Designing a minibinder against a putative pre-16S rRNA nuclease

The target is a putative pre-16S rRNA nuclease from Pseudomonadota.

Target sequence: MPEPAGTLLGIDFGLRTVGLAVGHHLTGSARPLEPIRYRDTDSLMEQLDDVLSQWRPALLVIGLPLGGDGDESDMSRRVRDFASRLAKRHDAIDIRFHDERLTSHAAAEHHASRRQQGRAKRRDAERLDSVAASLILESWMGEHP

Starting binder sequence: MKYATARILRYLDFVAEAKAAAEGLGDSPRIRELWSKLDAIERRLRAALGDPDATPPQIDHYYEVAQELRARLGE

Folding the sequences together gives this model.
Amino acid sequence: MPEPAGTLLGIDFGLRTVGLAVGHHLTGSARPLEPIRYRDTDSLMEQLDDVLSQWRPALLVIGLPLGGDGDESDMSRRVRDFASRLAKRHDAIDIRFHDERLTSHAAAEHHASRRQQGRAKRRDAERLDSVAASLILESWMGEHP
Amino acid sequence: MKYATARILRYLDFVAEAKAAAEGLGDSPRIRELWSKLDAIERRLRAALGDPDATPPQIDHYYEVAQELRARLGE
């Protein structure tokens, strides 16, 4: 029998905010966590240490914002640098990338629709990155059953 | 044993009840799959009993998975 998978962690890396989500293969479902706000790389890595120690994920899925033609973008290169730093810091954790081009648009459109209704709060806007992380993670699980 | 152990034992009781409910619904491929997934999350919870580094968020997440699987039995 295949061993059951542990908790999965989805990550939507941004320049000032990192979106986070948790999920599990058995359900194929993910949910957003409180995002990380940071001012520098050391502060980000310290906050991620805490998240990883609390959730002990079996796998990390990081969104990769490729350009529309599938080529590297400035942001995708930053994501790869981020992942490299994280891997050096946590060498036992398995890290995978997932193309987030369409997922990012869907998350933004979903959140913008709520704002149009006049009900979105400032914190809801900040959680958009974590909603994006949950969509990234669910999309990844759907392609890797 | 810490109070986390009591929490895990309560979650294991939930899973046992969910597996029994699945067994009562017959032998369809959908029910067999849900039972198998409940059995898998049960193994994660039992492993947590033996893991001194298991954390409340980790354990509670396994319970969330079990709750979702249980709810799917009623679909």

All structures and binding effects here are computed rather than measured, and may be mistaken.

What does D53->W/Q58->W/E68->S/L69->H do to the starting binder? Its loop residue D53 and helix 3 residue Q58 hydrogen bond to target R56. Farther along helix 3, E68 and L69 lie against target T27, and E68 hydrogen bonds to target S29. The variant is expected to be a much weaker binder, and no reliable complex emerges. The tryptophans may crowd R56, but any of the substitutions could be responsible. The starting design remains the incumbent, the best so far and the base for the next variant.

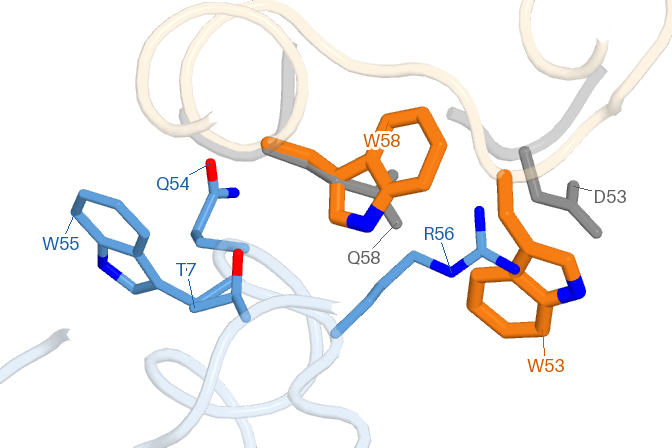
D53->W/Q58->W laid onto the earlier pose, with old side chains gray, new ones orange, and target T7, Q54, W55 and R56 blue. These views use one predicted model apiece and draw its polar contacts as dashes; the text follows the consensus of the predictions, so the two can differ.

How does K37->E/R43->Y fare in helix 2? Binder K37 rests on target L26 and hydrogen bonds to its backbone, while R43 only grazes target P4. The pair is expected to hurt badly, leaving the binder's placement uncertain. Glutamate cannot donate lysine's hydrogen bond, which may be part of the cost.

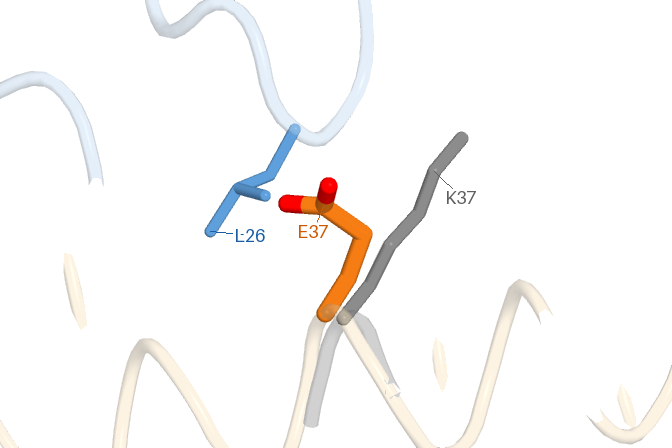
K37->E laid onto the earlier pose, beside target L26.

What happens with H61->G? Binder H61, in helix 3, hydrogen bonds to target T7 and nestles among T7, V22, G23, H24 and W55. Much weaker binding is expected. Glycine makes no lasting contact, and binder A40 leaves target P4, although binder R44 gains hydrogen bonds to the backbone of target P4 and A5. Removing the ring probably leaves this patch uncovered, and glycine may also loosen the helix.

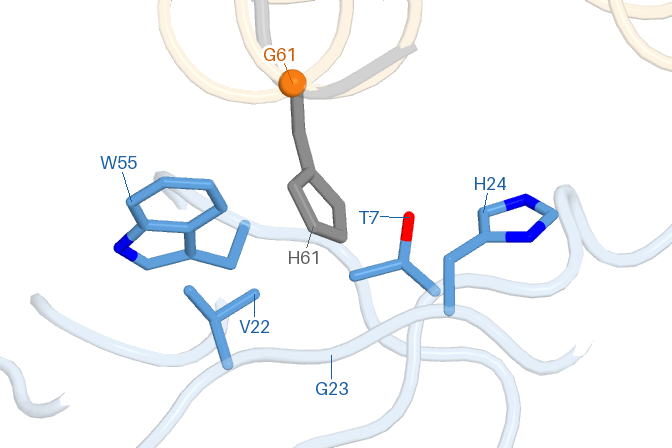
H61->G with target T7, V22, G23, H24 and W55.

Does A40->V/E64->A help or hurt? Binder A40, in helix 2, touches target P4 and L26, and E64, in helix 3, forms a salt bridge with target R31. The change is expected to hurt greatly. Valine keeps only L26, and alanine has no steady partner. The missing salt bridge is a plausible cause, though valine may contribute.

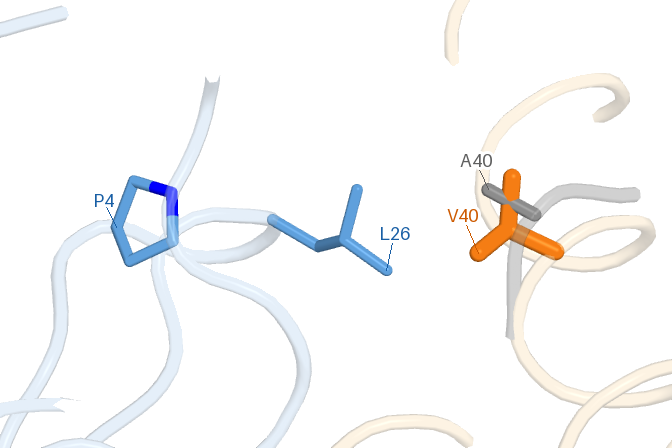
A40->V with target P4 and L26.

And A40->E alone, replacing that same small side chain beside target P4 and L26? This variant is expected to be a weaker binder. The glutamate still touches L26 but sits near target E3, and binder R44 loses its contact with P4. Repulsion between the negative charges may explain the setback.

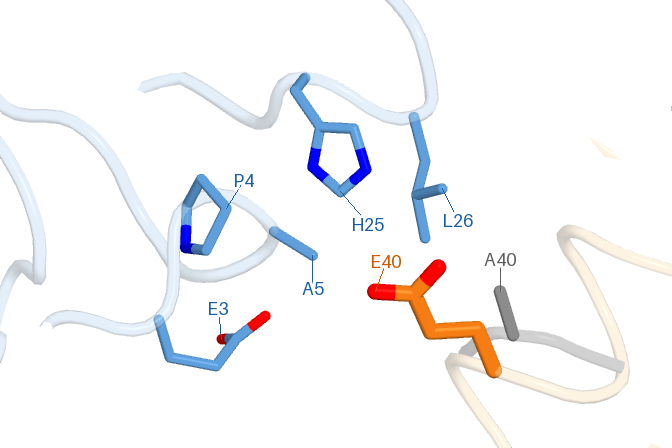
A40->E with target E3, P4, A5, H25 and L26.

What follows from E64->D/L69->H, which alters the binder's salt bridge partner for target R31 and its leucine against target T27? A far weaker binder is expected, with no dependable bound arrangement. Aspartate keeps the charge but has less reach, and histidine is more polar than leucine. Either difference could matter.

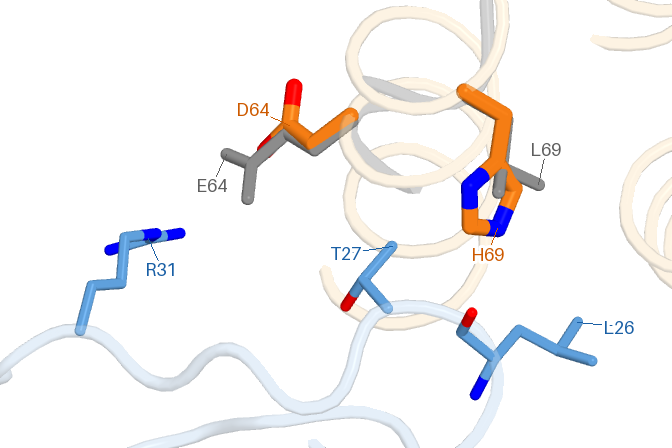
E64->D/L69->H laid onto the earlier pose, with target L26, T27 and R31.

What about Y3->E, at a position in binder helix 1 that has no steady contact with the target? It is expected to help, and this variant becomes the incumbent. The glutamate has no steady contact either, so the interface does not explain the gain.

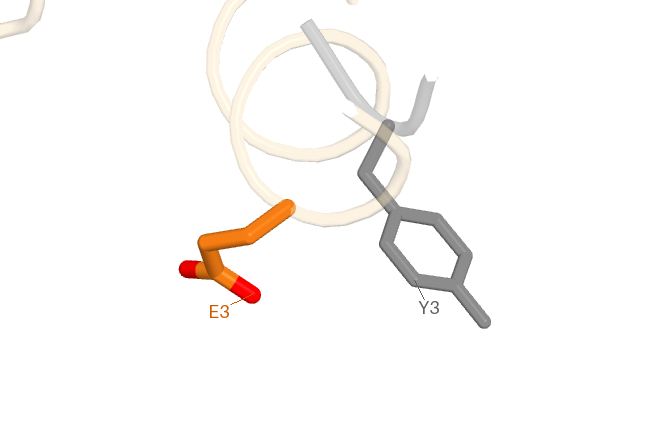
Y3->E, with no target residue near enough to be drawn.

With Y3->E carried forward, how does A40->E/H61->F compare? In the incumbent, A40 touches target L26, and H61 retains its patch and its hydrogen bond to target T7. The combination is expected to hurt. E40 stays on L26, and F61 covers the same patch without the hydrogen bond, while binder Y62 loses target H24. The earlier result for A40->E makes it a suspect, but the effects are not separated here.

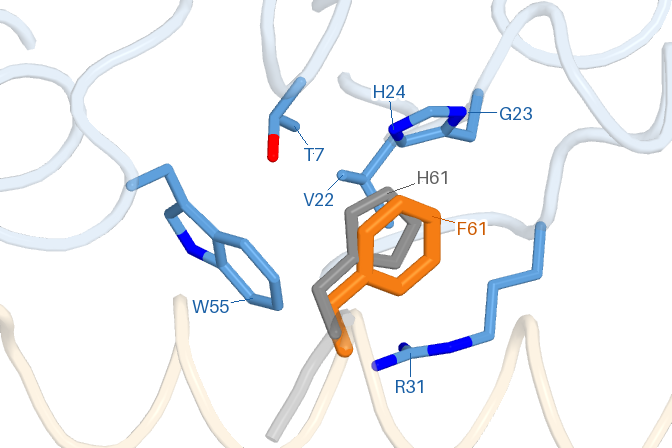
H61->F with target T7, V22, G23, H24, R31 and W55.

What comes of D51->E/A54->V/L69->I/R72->Q? In the binder's loop, D51 forms a salt bridge with target R56, which A54 just brushes. In helix 3, L69 and R72 lean on target T27, with R72 hydrogen bonding to its backbone. Binding is expected to be much weaker, and the complex cannot be modelled with confidence. Even modest changes in length or branching may disturb the fit, though the culprit is unclear.

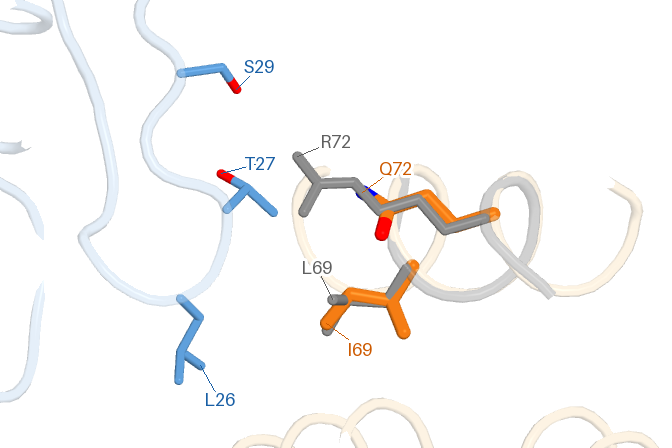
L69->I/R72->Q with target L26, T27 and S29.

Where does A40->E/D53->E/E64->S/E68->D lead? Binder A40 touches target L26, the backbone of D53 bonds to target R56, E64 pairs with target R31, and E68 meets target T27 and S29. These substitutions are expected to hurt severely. E40 and E53 preserve the old contacts, but S64 loses the salt bridge, and D68 keeps T27 without bonding to S29. The shorter side chains on helix 3 probably cannot reach their partners, adding to any cost of E40.

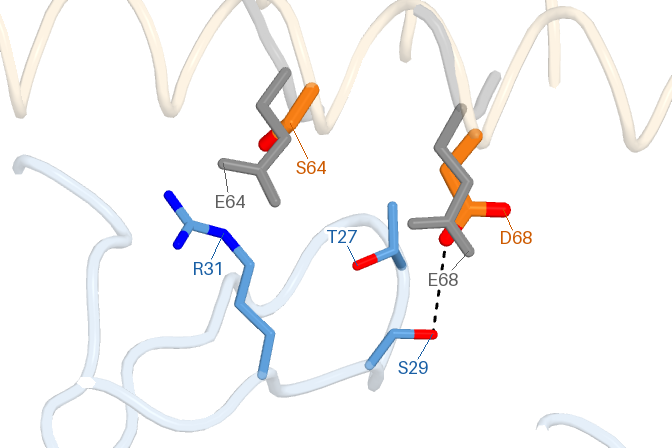
E64->S/E68->D with target T27, S29 and R31.

What is the effect of L69->Q alone, at the binder leucine that lies against target T27? The variant is expected to be a far weaker binder, and it finds no convincing placement. This isolates position 69 and suggests that leucine's nonpolar surface and shape matter, in keeping with the combinations that put histidine or isoleucine there.

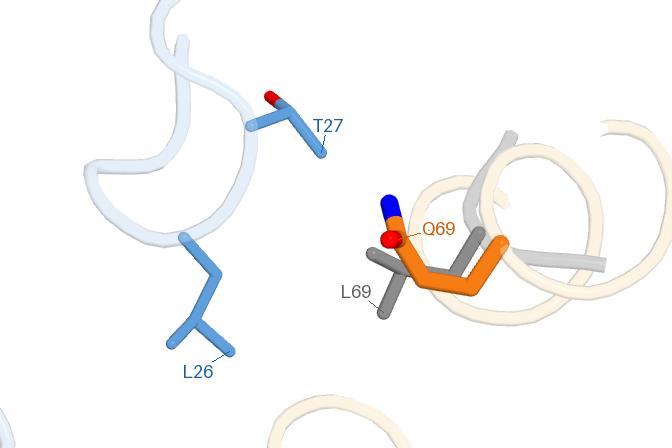
L69->Q with target L26 and T27.

How does the binder respond to R44->Y/H61->F? In the incumbent, R44 on helix 2 touches target A5 and bonds to its backbone, while H61 occupies the patch around target T7 and W55. Binding is expected to stay about the same, so neither substitution is kept. Y44 spreads across target A5, H24, H25 and L26, and F61 preserves the histidine's packing. Broader contact may offset the lost hydrogen bonds.

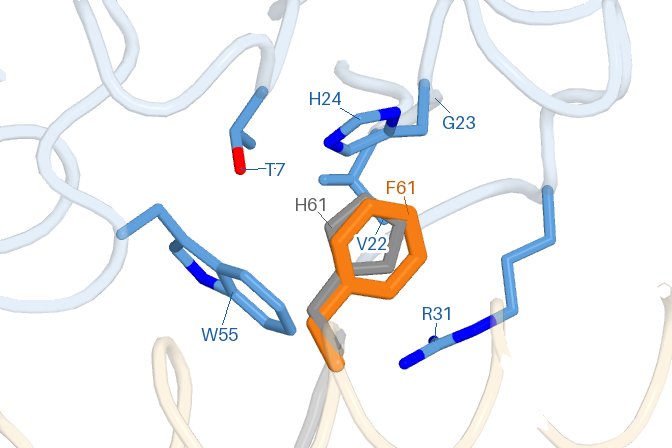
H61->F shown among target T7, V22, G23, H24, R31 and W55.

What would K37->G/D53->T/E68->Q/R72->T do? These binder residues hydrogen bond to target L26, R56, S29 and T27, respectively. Together the substitutions are expected to hurt greatly, and no trustworthy complex is predicted. Losing the long side chains that reach the target backbone from positions 37 and 72 is one possible reason.

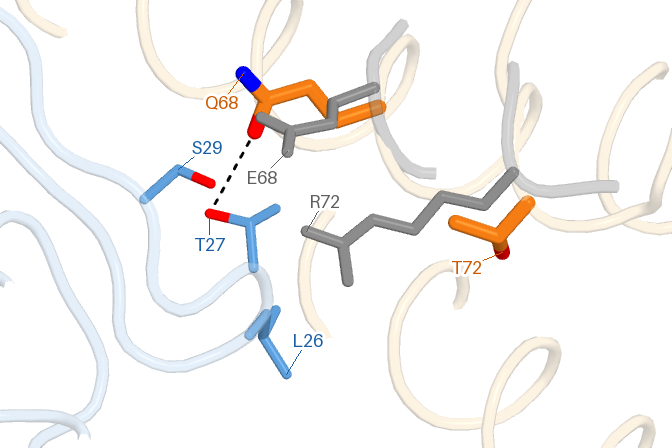
E68->Q/R72->T with target L26, T27 and S29.

Is H61->Y/E64->Y a gain or a loss? Binder H61 covers the patch around target V22, and E64 pairs with target R31. A much weaker binder is expected, with its position on the target unresolved. Tyrosine at 64 cannot supply the negative charge, and at 61 its hydroxyl may fit poorly where phenylalanine is accommodated.

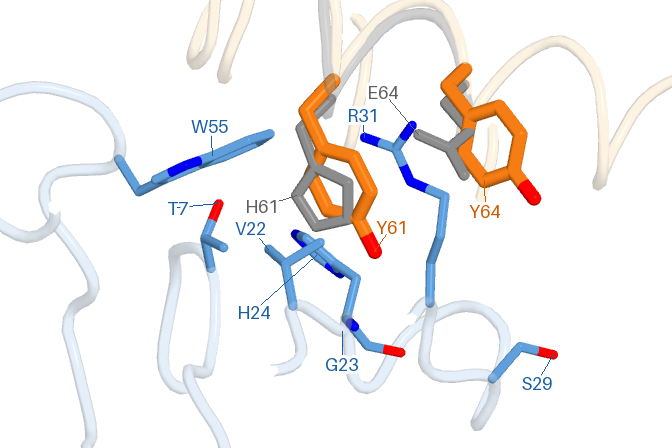
H61->Y/E64->Y with target T7, V22, G23, H24, S29, R31 and W55.

How does A40->E behave as the sole addition to Y3->E, where the alanine touches just target L26? It is again expected to hurt. E40 keeps L26 and gains a hydrogen bond to target H25, but it lies near target E3, and binder Y62 loses target H24. The new bond apparently does not make up for these costs.

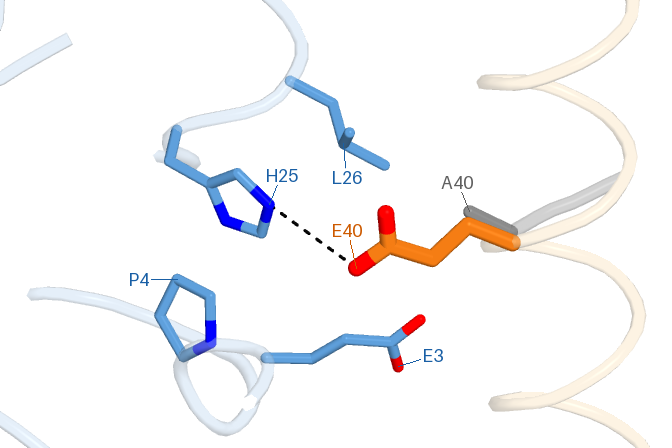
A40->E with target E3, P4, H25 and L26.

What does H61->P do in place of the binder ring that touches target T7, V22, G23, H24 and W55? The variant is expected to bind far more weakly, and no clear binding mode remains. Proline lacks both the flat aromatic face and the backbone hydrogen that a helix uses, so it probably disturbs the packing and helix 3 together.

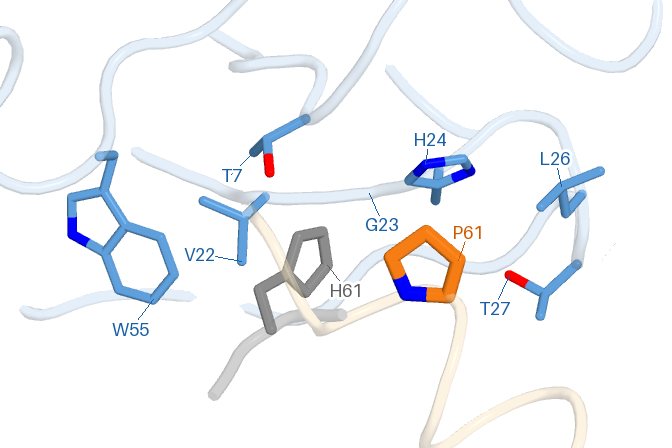
H61->P laid onto the earlier pose, with target residues including T7, V22, H24 and W55.

And P57->T/H61->F? Binder P57, early in helix 3, sits against target Q54 and W55, one turn from H61 and its patch around target T7. This variant is expected to be a stronger binder and becomes the incumbent. Both new residues keep the old packing partners, though F61 gives up the hydrogen bond to T7. Binder R44 gains a bond to the backbone of target P4, while Y62 slips off target H24 and V65 off target T27. Threonine may let the helix seat the phenylalanine more comfortably, but neither substitution can be credited alone.

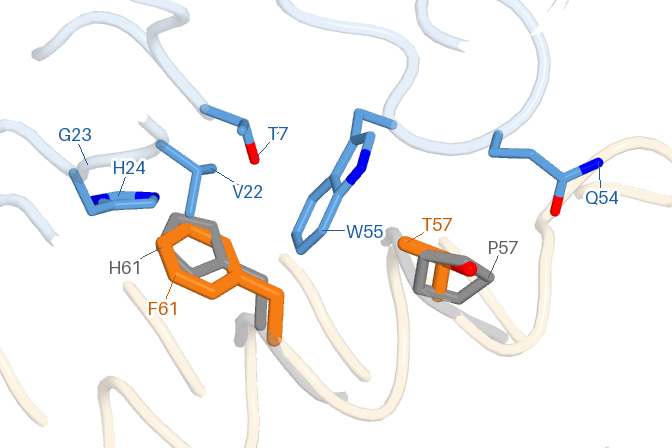
P57->T/H61->F with target T7, V22, G23, H24, Q54 and W55.

With that pair retained, what does Y62->L change? Binder Y62, in helix 3, now only skims target T7. Little difference in binding is expected, and the incumbent stays. Leucine merely brushes target H24, while binder A40 and T55 lose their packing against target L26 and Q54, respectively. Position 62 seems peripheral in this design.

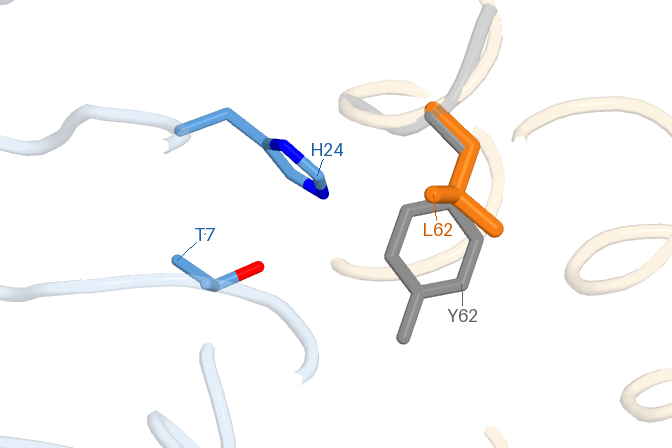
Y62->L with target T7 and H24.

What results from A40->E/I41->L/R44->Y/Y62->L? On binder helix 2, A40 and I41 touch target L26 and R44 bonds to the backbone of target P4, while Y62 on helix 3 grazes target T7. The set is expected to help, and all of it is kept. E40 and L41 rest on L26, Y44 covers target A5, H24 and L26, and both E40 and Y44 hydrogen bond to target H25. L62 lightly touches H24. Since A40->E alone is expected to hurt, its new neighbors may be what makes it acceptable, perhaps by holding it toward H25 and away from target E3.

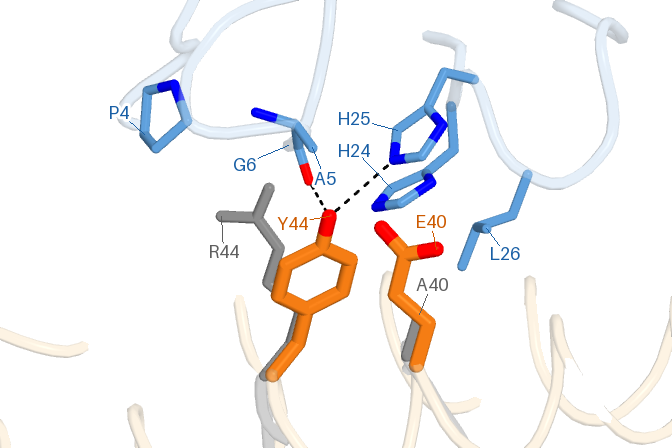
A40->E/R44->Y with target P4, A5, G6, H24, H25 and L26.

This last variant is the best overall. It carries Y3->E/A40->E/I41->L/R44->Y/P57->T/H61->F/Y62->L, has a confidently modelled interface, and is expected to be a much stronger binder than the starting design.

Final binder sequence: MKEATARILRYLDFVAEAKAAAEGLGDSPRIRELWSKLDELERYLRAALGDPDATPTQIDFLYEVAQELRARLGE

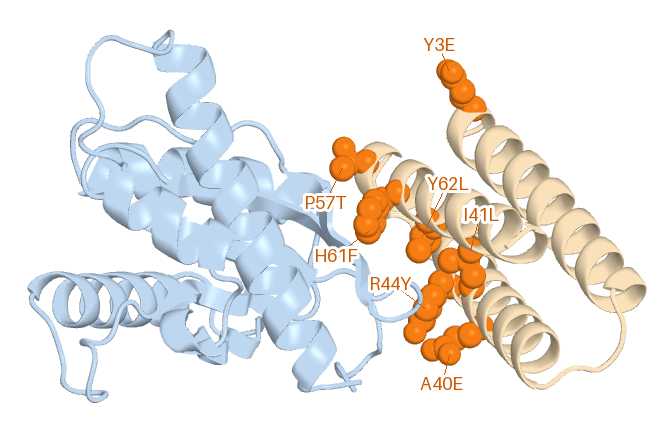
The whole final complex, with the target pale blue, the binder pale orange, and side chains that differ from the start as orange spheres.

The predictions favor a binder whose helix 3 carries much of the interface. Position 61 calls for a flat ring against target T7, V22, G23, H24 and W55. Histidine serves, and phenylalanine does better when paired with threonine at 57. Farther along, the favored designs keep glutamate at 64 for target R31, valine at 65 on target H24, glutamate at 68 for target S29, and leucine at 69 and arginine at 72 against target T27. Around the loop, binder D51, D53 and Q58 hold target R56, and T55 bonds to the backbone of target Q54. Of these positions, only 61 and 69 have their importance supported by single substitutions.

On helix 2, the predictions favor lysine at 37 and a nonpolar residue at 41 against target L26, with E40 and Y44 meeting target H25 as part of a set that includes L41 and L62. They also favor glutamate at binder position 3, away from the interface. They argue against glycine or proline at 61, replacing the leucine at 69, adding glutamate at 40 by itself, and combinations that remove the lysine at 37 or shorten or neutralize the glutamates at 64 and 68.